User: I'm looking at a nanobody modelled against a RelE/ParE family toxin from Fangia hongkongensis, the toxin half of a toxin-antitoxin pair. Residues are counted straight along each chain.
Target: MIKTFKHKGLKQLWEHGVSRGVQQKHVEKLLSILTALDNISNEQEILTLFYRLRPHQLHGKRNSWALDVNGNWRLTFELIDGDVYIVDYRDYH
Starting nanobody: QVQLQESGGGLVQAGGSLRLSCTTSGLIFPKYIYSWFRQAPGEEREFVGAIFPPFGLTDYADSVKGRFTISRDNAKNTFYLQMNSLKTEDTAVYYCAAARYRRTVRSEKDQYWGQGTQVTVSS

Predicted complex (target, then binder):
């Protein structure tokens, strides 16, 4: 289950349906990714559910994952004991 | 208030096709897993298939793979079951359902249910 966000706009989108803090064209894809993250329990599910988003662990950060969402945009999070923390969404141009 | 309503059921000859619709209200479409179930008289209700939010991923019972397709239309708050190459053993009441969590779909727990629509396949 998703427990915390770093990205405030993404938090408002997930918890309240408020899309002001994200690009409107990303809203449906972000909601789908967040719904899947709320439904995972382990690392294997990251690999199987998100394989088209090139899931990978961040160098030097245990339990930290990145997904390539759109162009240079990445969604990052930590998976700890089946829960998802510190969800962030950034442009890494 | 959450509501699911099936439509499109009826009588069809074996080898024919039929499309069922499930219209939803009170749900935020991408946050739910949508599924179809069926129940023949005197049988337990069985899973037919589901569509998962990421990338339109689908899962089907072995008995319907290659013949049935689930799709969605987010703009209409509707998801569909396209049934092709129908067999008499496909005769059942078909139910649509929505679950918050993937792990509860096949166990039929914590789901919203439609009222069902009859599909009858004649030989």
């Amino acid at each position: 289950m998703i427990k915390t966000f770093k990205h405030k706009g993404l938090k408002q989108l997930w918890e309240h349906g408020v899309s002001r803090g994200v690009q409107q064209k990303h809203v449906e894809k972000l909601l789908s990714i967040l719904t899947a993250l709320d439904n995972i329990s382990n690392e294997q599910e990251i690999l199987t559910l998100f394989y088209r988003l090139r899931p990978h662990q961040l160098h030097g950060k245990r339990n930290s994952w990145a997904l390539d969402v759109n162009g240079n945009w990445r969604l990052t999070f930590e998976l700890i004991d089946g829960d998802v923390y510190i969800v962030d969404y950034r442009d890494y141009h | 208030q959450v509501q699911l309503q099936e439509s499109g059921g009826g009588l069809v000859q074996a080898g024919g096709s039929l499309r069922l619709s499930c219209t939803t209200s009170g749900l935020i479409f991408p946050k739910y897993i949508y599924s179809w179930f069926r129940q023949a008289p005197g049988e337990e209700r069985e899973f037919v298939g589901a569509i998962f939010p990421p990338f339109g991923l689908t899962d089907y019972a072995d008995s319907v793979k290659g013949r049935f397709t689930i799709s969605r239309d987010n703009a209409k708050n509707t998801f569909y079951l396209q049934m092709n190459s129908l067999k008499t053993e496909d005769t059942a009441v078909y139910y649509c359902a929505a679950a918050r969590y993937r792990r509860t779909v096949r166990s039929e727990k914590d789901q919203y249910w439609g009222q069902g629509t009859q599909v009858t396949v004649s030989s």
How does this starting design sit on the toxin?

Expert: Its three CDR loops lie mainly across target helices. In CDR1, P30 rests on the target's L31 and makes a backbone hydrogen bond to T35, while K31 packs on W14 and hydrogen-bonds to that residue's backbone. In CDR2, P53 touches the target's S32 and T35, and F55 reaches L53 in a loop. In CDR3, R100 forms a salt bridge with the target's D38, and R102 forms one with E45 plus a backbone hydrogen bond to N39. Structures and outcomes alike are computed, the outcomes coming from interface scores on predicted structures, so nobody knows from this whether any design really binds.

User: Take CDR2 first. What does the P54T/F55W mutant do, with a small polar residue replacing proline and a larger aromatic replacing phenylalanine?

Expert: Predicted affinity decreases sharply, so the starting design remains the working design. P54 only grazes the target's S32 and A36 beforehand, and F55 packs on L53. The mutant has no reliably modelled placement, so its new contacts can't be read. Threonine's polarity and tryptophan's bulk may both suit this apolar patch poorly, but the pair can't be separated.

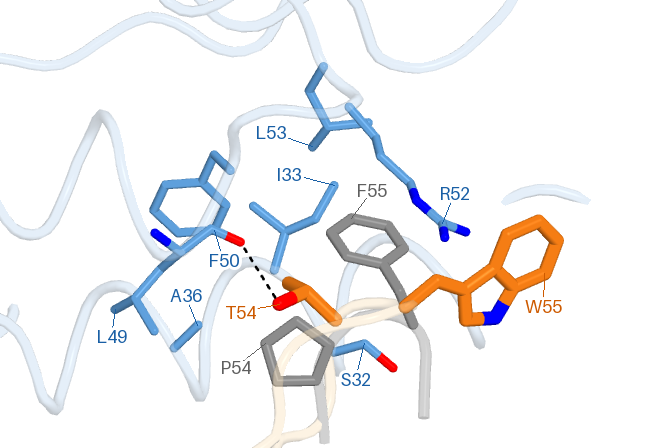
P54T and F55W in CDR2, old side chains gray and new ones orange, near the target's S32, I33, A36, L49, F50, R52 and L53 in blue. Here and below, any dashes link polar atoms that lie close in one sampled model; the text goes by what most predictions agree on, which may be fewer bonds.

User: And K31N/R102Y, which removes a positive charge from CDR1 and another from CDR3?

Expert: This mutant ranks far worse, and neither mutation is kept. K31 starts with its packing and hydrogen bond at the target's W14; R102 starts with its salt bridge to E45 and backbone bond to N39. The model finds no dependable pose for the mutant. Losing two positive charges beside an acidic target surface is a plausible cause, though which loss matters more is unknown.

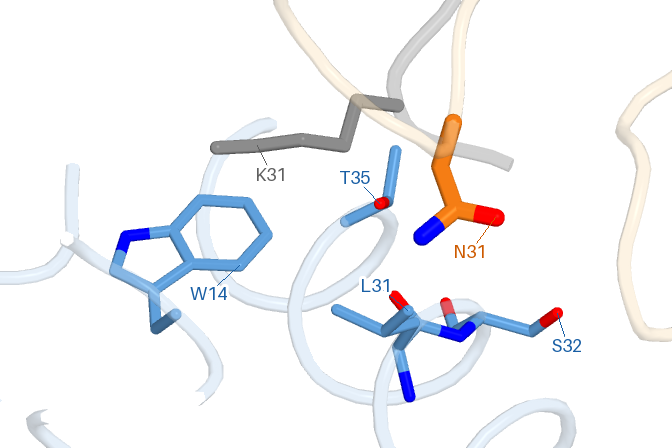
K31N laid onto the earlier design's pose, with the target's W14, L31, S32 and T35.

User: What about I28F/Y101R, an aromatic in CDR1 and a new positive charge in CDR3?

Expert: The modelled interface improves, and both mutations enter the working design. I28 has no steady contact before; F28 packs on the target's G17 and L31. Y101 merely brushes M1, D38 and N39, whereas R101 forms a salt bridge with D38 and a side-chain hydrogen bond to its backbone. P54, unchanged, also gains packing on L49. Arginine's charge suits acidic D38, but the gain belongs to the pair.

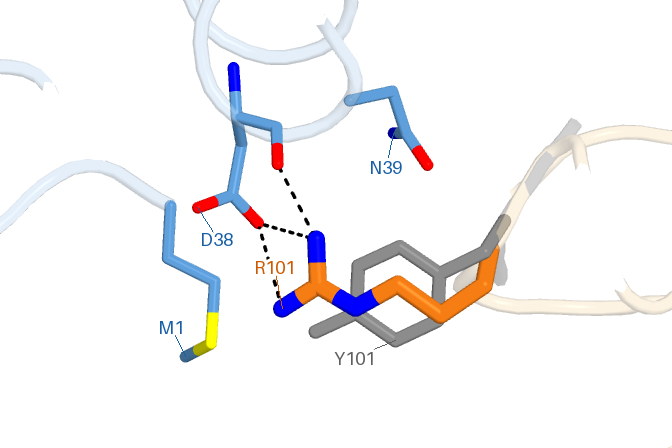
Y101R in CDR3, with the target's M1, D38 and N39.

User: Next, P30F/R103K: a larger apolar side chain in CDR1, and one basic residue for another in CDR3. How does it fare?

Expert: It comes out ahead in the prediction, and both mutations carry forward. F30 keeps P30's packing on the target's L31 and its backbone hydrogen bond to T35, and adds contact with E28. Position 103 has no steady target contact before or after. The larger apolar surface at 30 probably helps, although the two mutations are never tested apart.

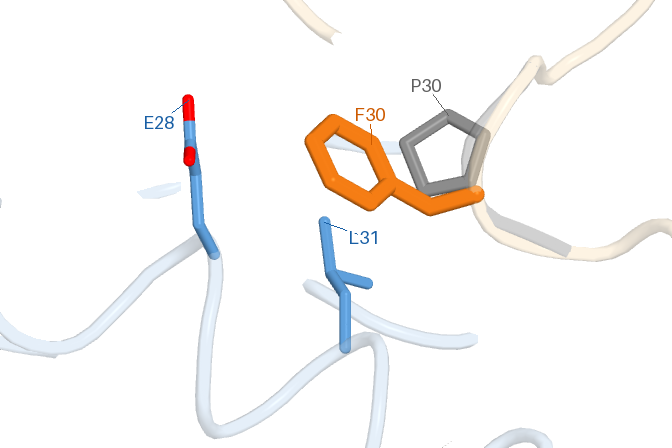
P30F in CDR1, with the target's E28 and L31.

User: Back at position 55, how does F55L do when combined with R102V?

Expert: The modelled interaction gets weaker, so the working design keeps F55 and R102. The contacts don't explain this. L55 still packs on the target's R52 and L53, and even adds K29 and a backbone hydrogen bond to S32. V102 retains R102's packing on N39 and its backbone bond there. The lost aromatic ring and the lost charge are both candidates.

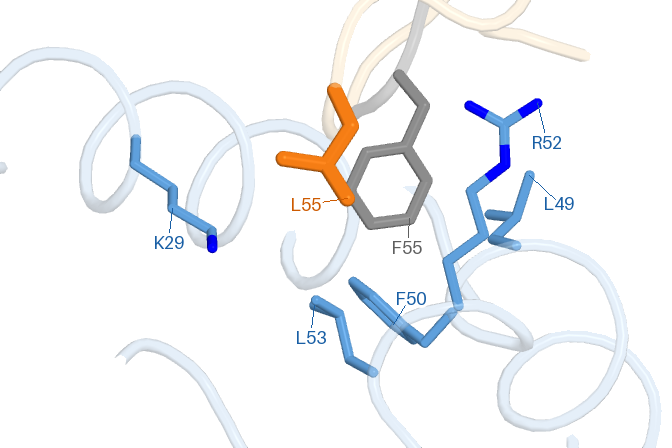
F55L in CDR2, with the target's K29, L49, F50, R52 and L53.

User: Would K31V/R100F work, exchanging two basic side chains for apolar ones?

Expert: No, predicted affinity falls a long way, and the mutant is set aside. In the working design, K31 packs on the target's W14 and hydrogen-bonds to its backbone, while R100 has a salt bridge with D38 and a backbone bond to N39. The mutant yields no trustworthy placement. Neither valine nor phenylalanine can replace a positive charge, which probably hurts most opposite D38, but the pair leaves that unproven.

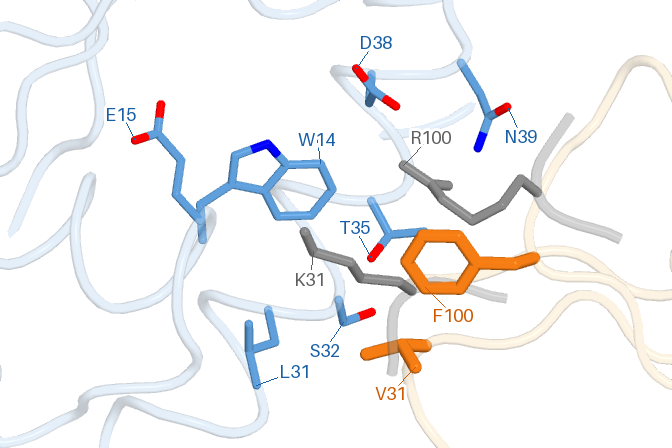
K31V and R100F, with the target's W14, E15, L31, S32, T35, D38 and N39.

User: Y32F only removes a hydroxyl in CDR1. Does that matter?

Expert: It leaves the ranking about level, and Y32 stays. Neither the tyrosine nor the phenylalanine has a steady contact with the target, so a small change in polarity there has little to act on.

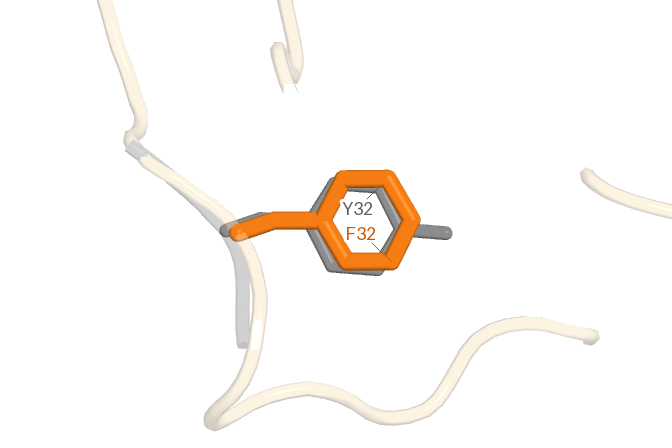
Y32F in CDR1, with no target residue close enough to be drawn.

User: Now P54 by itself. What happens with P54A, which trims the side chain?

Expert: The modelled interface deteriorates badly, and P54 is retained. It packs on the target's S32, A36, L49 and F50; A54 only skims S32 and A36. P53 also loses its packing on S32 and A36, and R102 its packing on N39. Some contacts appear: a backbone hydrogen bond from P53 to S32, F55 against I33, and a salt bridge from R102 to E45. They don't make up the deficit. Alanine is probably too small to cover this patch.

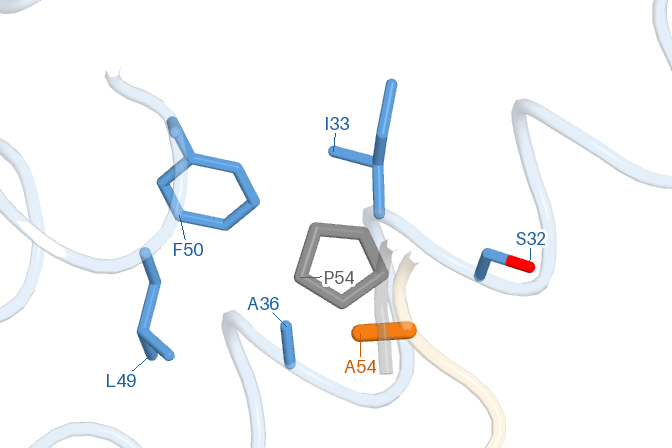
P54A in CDR2, with the target's S32, I33, A36, L49 and F50.

User: And the opposite direction, P54W, with a large aromatic side chain?

Expert: Predicted affinity increases, and W54 joins the working design. It holds on to the target's S32, A36 and L49, gives up F50, and reaches T35 and N39. Nearby, F55 gains I33 and L49, and R102 gains a salt bridge with E45. There are costs: F30 loses E28 and its backbone bond to T35, and P53 loses S32. The broad, mostly apolar tryptophan likely covers this helical surface better than proline.

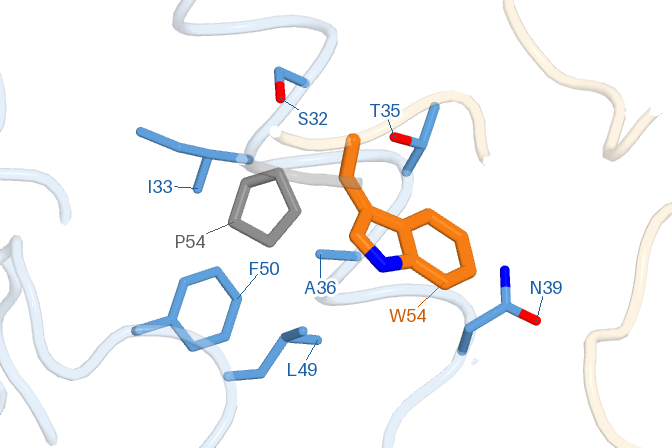
P54W in CDR2, with the target's S32, I33, T35, A36, N39, L49 and F50.

User: How about L57V/R102Q, a slightly smaller apolar residue plus a neutral polar one for arginine?

Expert: The prediction barely moves, and neither mutation is adopted. L57 has only a faint touch on the target's L49, which V57 loses; F55 loses L49 too. At 102, glutamine gives up the salt bridge with E45 but keeps the backbone bond to N39, packs on that residue and adds a side-chain hydrogen bond to its backbone. That new polar contact may offset the missing charge.

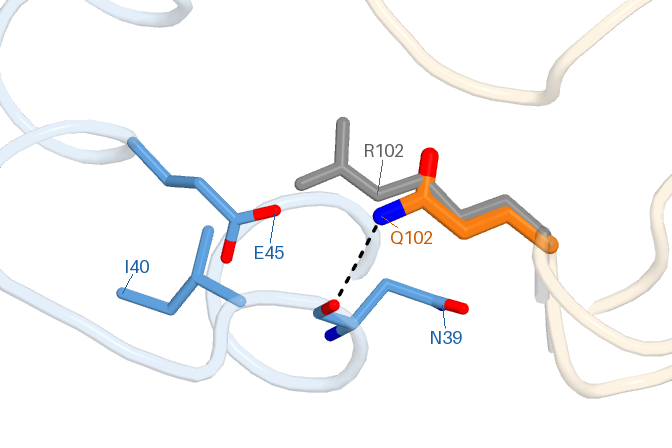
R102Q in CDR3, with the target's N39, I40 and E45.

User: Does F55M work, a flexible apolar side chain instead of the ring?

Expert: It ranks far worse, so F55 stays. F55 packs on the target's S32, I33, L49 and F50. M55 keeps F50 and the backbone hydrogen bond to S32 and picks up L53, but loses the packing on the other three. W54 also comes away from S32, while P53 gains a backbone bond to it. Methionine is apolar but lacks an aromatic ring, which may be what this site misses.

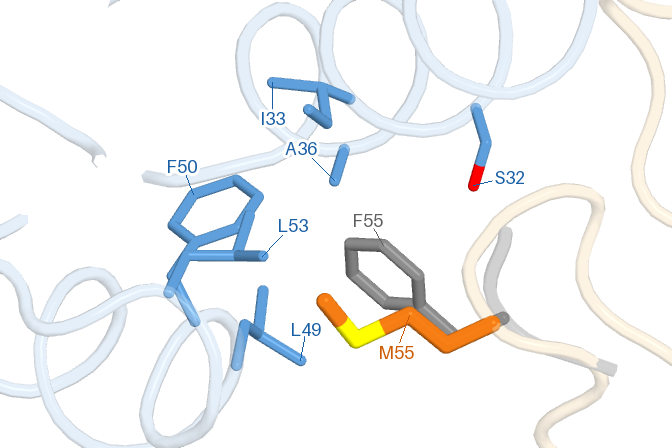
F55M in CDR2, with the target's S32, I33, A36, L49, F50 and L53.

User: What does K103Y do in CDR3?

Expert: The mutant is roughly on a par with the working design, which keeps K103. The lysine's hydrogen bond to the target's S41 disappears, and Y103 makes no steady contact. That bond apparently contributes little to the prediction.

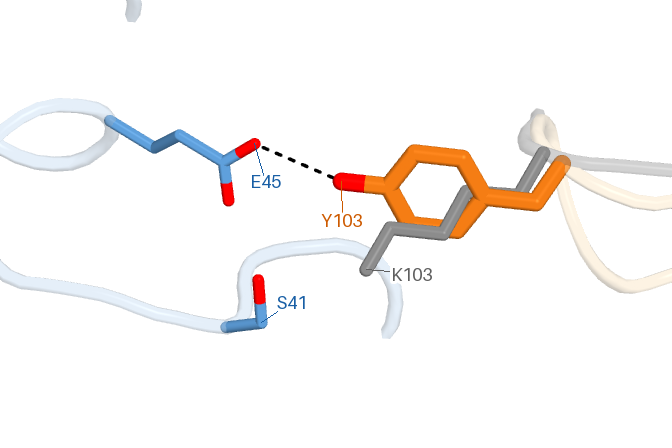
K103Y in CDR3, with the target's S41 and E45.

User: Could two more tryptophans help, as F30W/P53W?

Expert: The modelled interaction becomes far weaker, and both are rejected. Yet W30 gains contacts: it packs on the target's W14, H16, G17 and L31, with a side-chain hydrogen bond to W14's backbone and a backbone bond to T35. W53 still packs on T35, as P53 does, and the binder's N74 reaches E28. Against that, K31 loses its hydrogen bond to W14, and F55 loses its backbone bond to S32 and its packing on L49. The added bulk may disturb these neighbours, but which tryptophan is responsible is unclear.

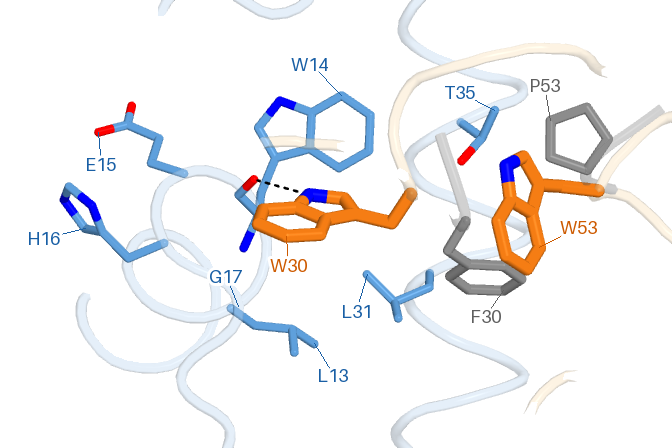
F30W and P53W, with the target's L13, W14, E15, H16, G17, L31 and T35.

User: Then L57W/A99N, a large aromatic in CDR2 with a small polar residue in CDR3?

Expert: This mutant ranks better, and both mutations are carried forward. L57 only grazes the target's L49, while W57 packs on it firmly. Position 99 has no steady contact either way. Elsewhere, F28 gains E15 and H16, and R102 gains packing on N39; F55 loses L49, and R101 loses M1. Tryptophan's larger apolar surface is the likelier source of the gain, though A99N is not isolated.

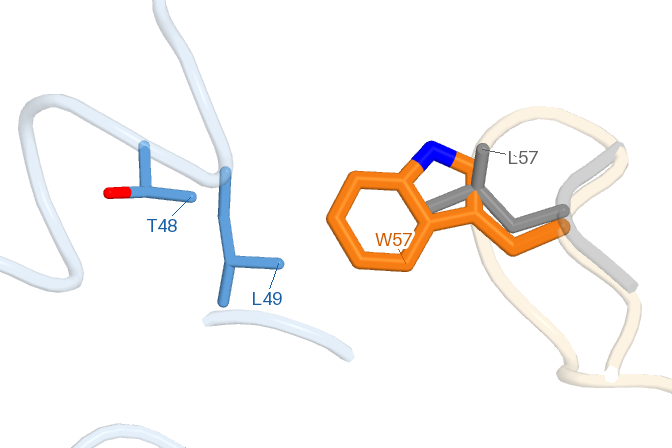
L57W in CDR2, with the target's T48 and L49.

User: F55Y keeps the ring and adds a hydroxyl. Is that acceptable?

Expert: It comes out behind in the prediction, and F55 remains. F55 packs on the target's S32, I33, F50 and L53; Y55 keeps only F50, plus a backbone hydrogen bond to S32. The ring alone is evidently not enough, and the polar hydroxyl may sit poorly in this largely apolar surrounding.

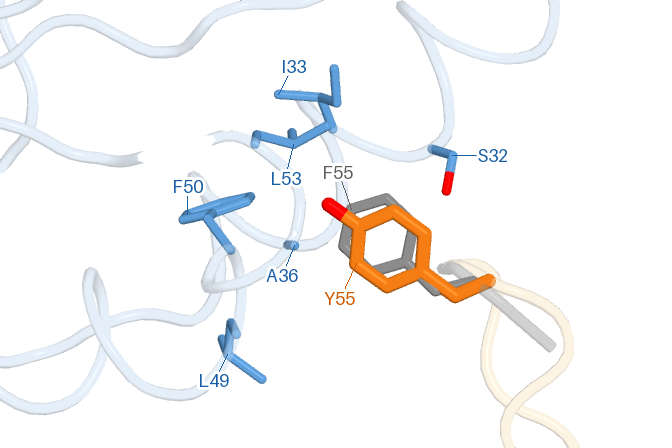
F55Y in CDR2, with the target's S32, I33, A36, L49, F50 and L53.

User: And F30L, apolar but without the ring?

Expert: It is nearly a tie, and the working design keeps F30. L30 still packs on the target's L31 but leaves W14. F28 exchanges E15 and H16 for G17 and L31, and K31 adds packing on T35. An apolar side chain seems to serve at position 30 with or without a ring.

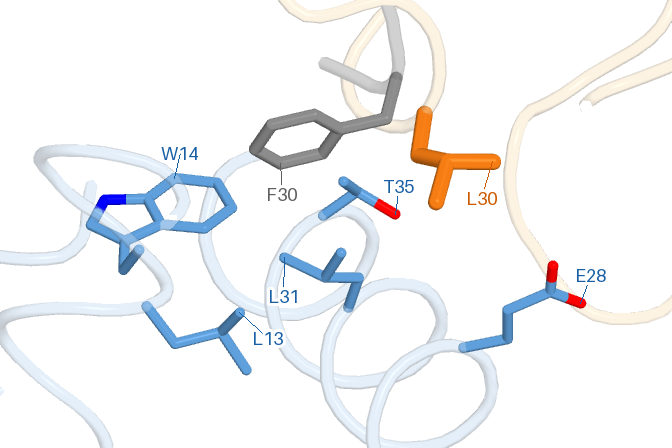
F30L in CDR1, with the target's L13, W14, E28, L31 and T35.

User: Which design finishes best, and what does it look like?

Expert: The best is the working design with I28F, P30F, P54W, L57W, A99N, Y101R and R103K, and it ranks far better than the start.
Final nanobody: QVQLQESGGGLVQAGGSLRLSCTTSGLFFFKYIYSWFRQAPGEEREFVGAIFPWFGWTDYADSVKGRFTISRDNAKNTFYLQMNSLKTEDTAVYYCAANRRRKTVRSEKDQYWGQGTQVTVSS
Its interface is confidently modelled. W54 spans the target's S32, T35, A36 and N39, F55 packs beside it, and W57 covers L49. K31 holds W14, R100 pairs with D38, and R102 pairs with E45.

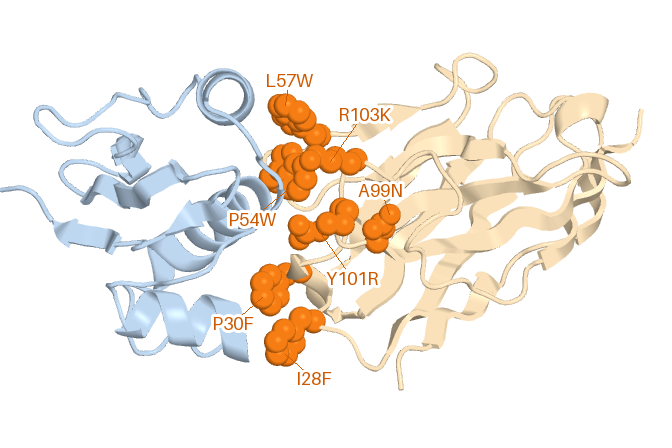
The whole final complex, target pale blue and nanobody pale orange, with the side chains that differ from the start as orange spheres.

User: So what does this target want from a binder?

Expert: The predictions favor large apolar side chains from CDR2 and positive charge from CDR3. Position 54 gives the clearest lesson: tryptophan improves on proline, and alanine is far too little. Position 55 favors phenylalanine itself. Methionine and tyrosine each fail alone there, while leucine and tryptophan fail only in pairs, so those two are less certain. Tryptophan at 57 looks useful against the target's L49, with the doubt that A99N came with it.

In CDR1, position 30 accepts phenylalanine or leucine against the target's L31. Phenylalanine at 28 arrives in a favorable pair. Keeping K31 at W14 is prudent, since both mutants lacking it rank far worse, though each carries a second mutation.

In CDR3, keeping R100 opposite the target's D38 is the cautious choice, again from a paired test. R101 comes in with a gain and a D38 contact, but it is not among the final design's main contacts. R102 is less strict: glutamine is tolerated alongside L57V, while tyrosine and valine appear only in mutants that rank worse. Positions 32 and 103 matter little in the changes tried.

What to avoid is shrinking position 54, replacing F55, stripping positive charges two at a time, and assuming that more bulk or more contacts always help: F30W/P53W adds both and still falls far behind.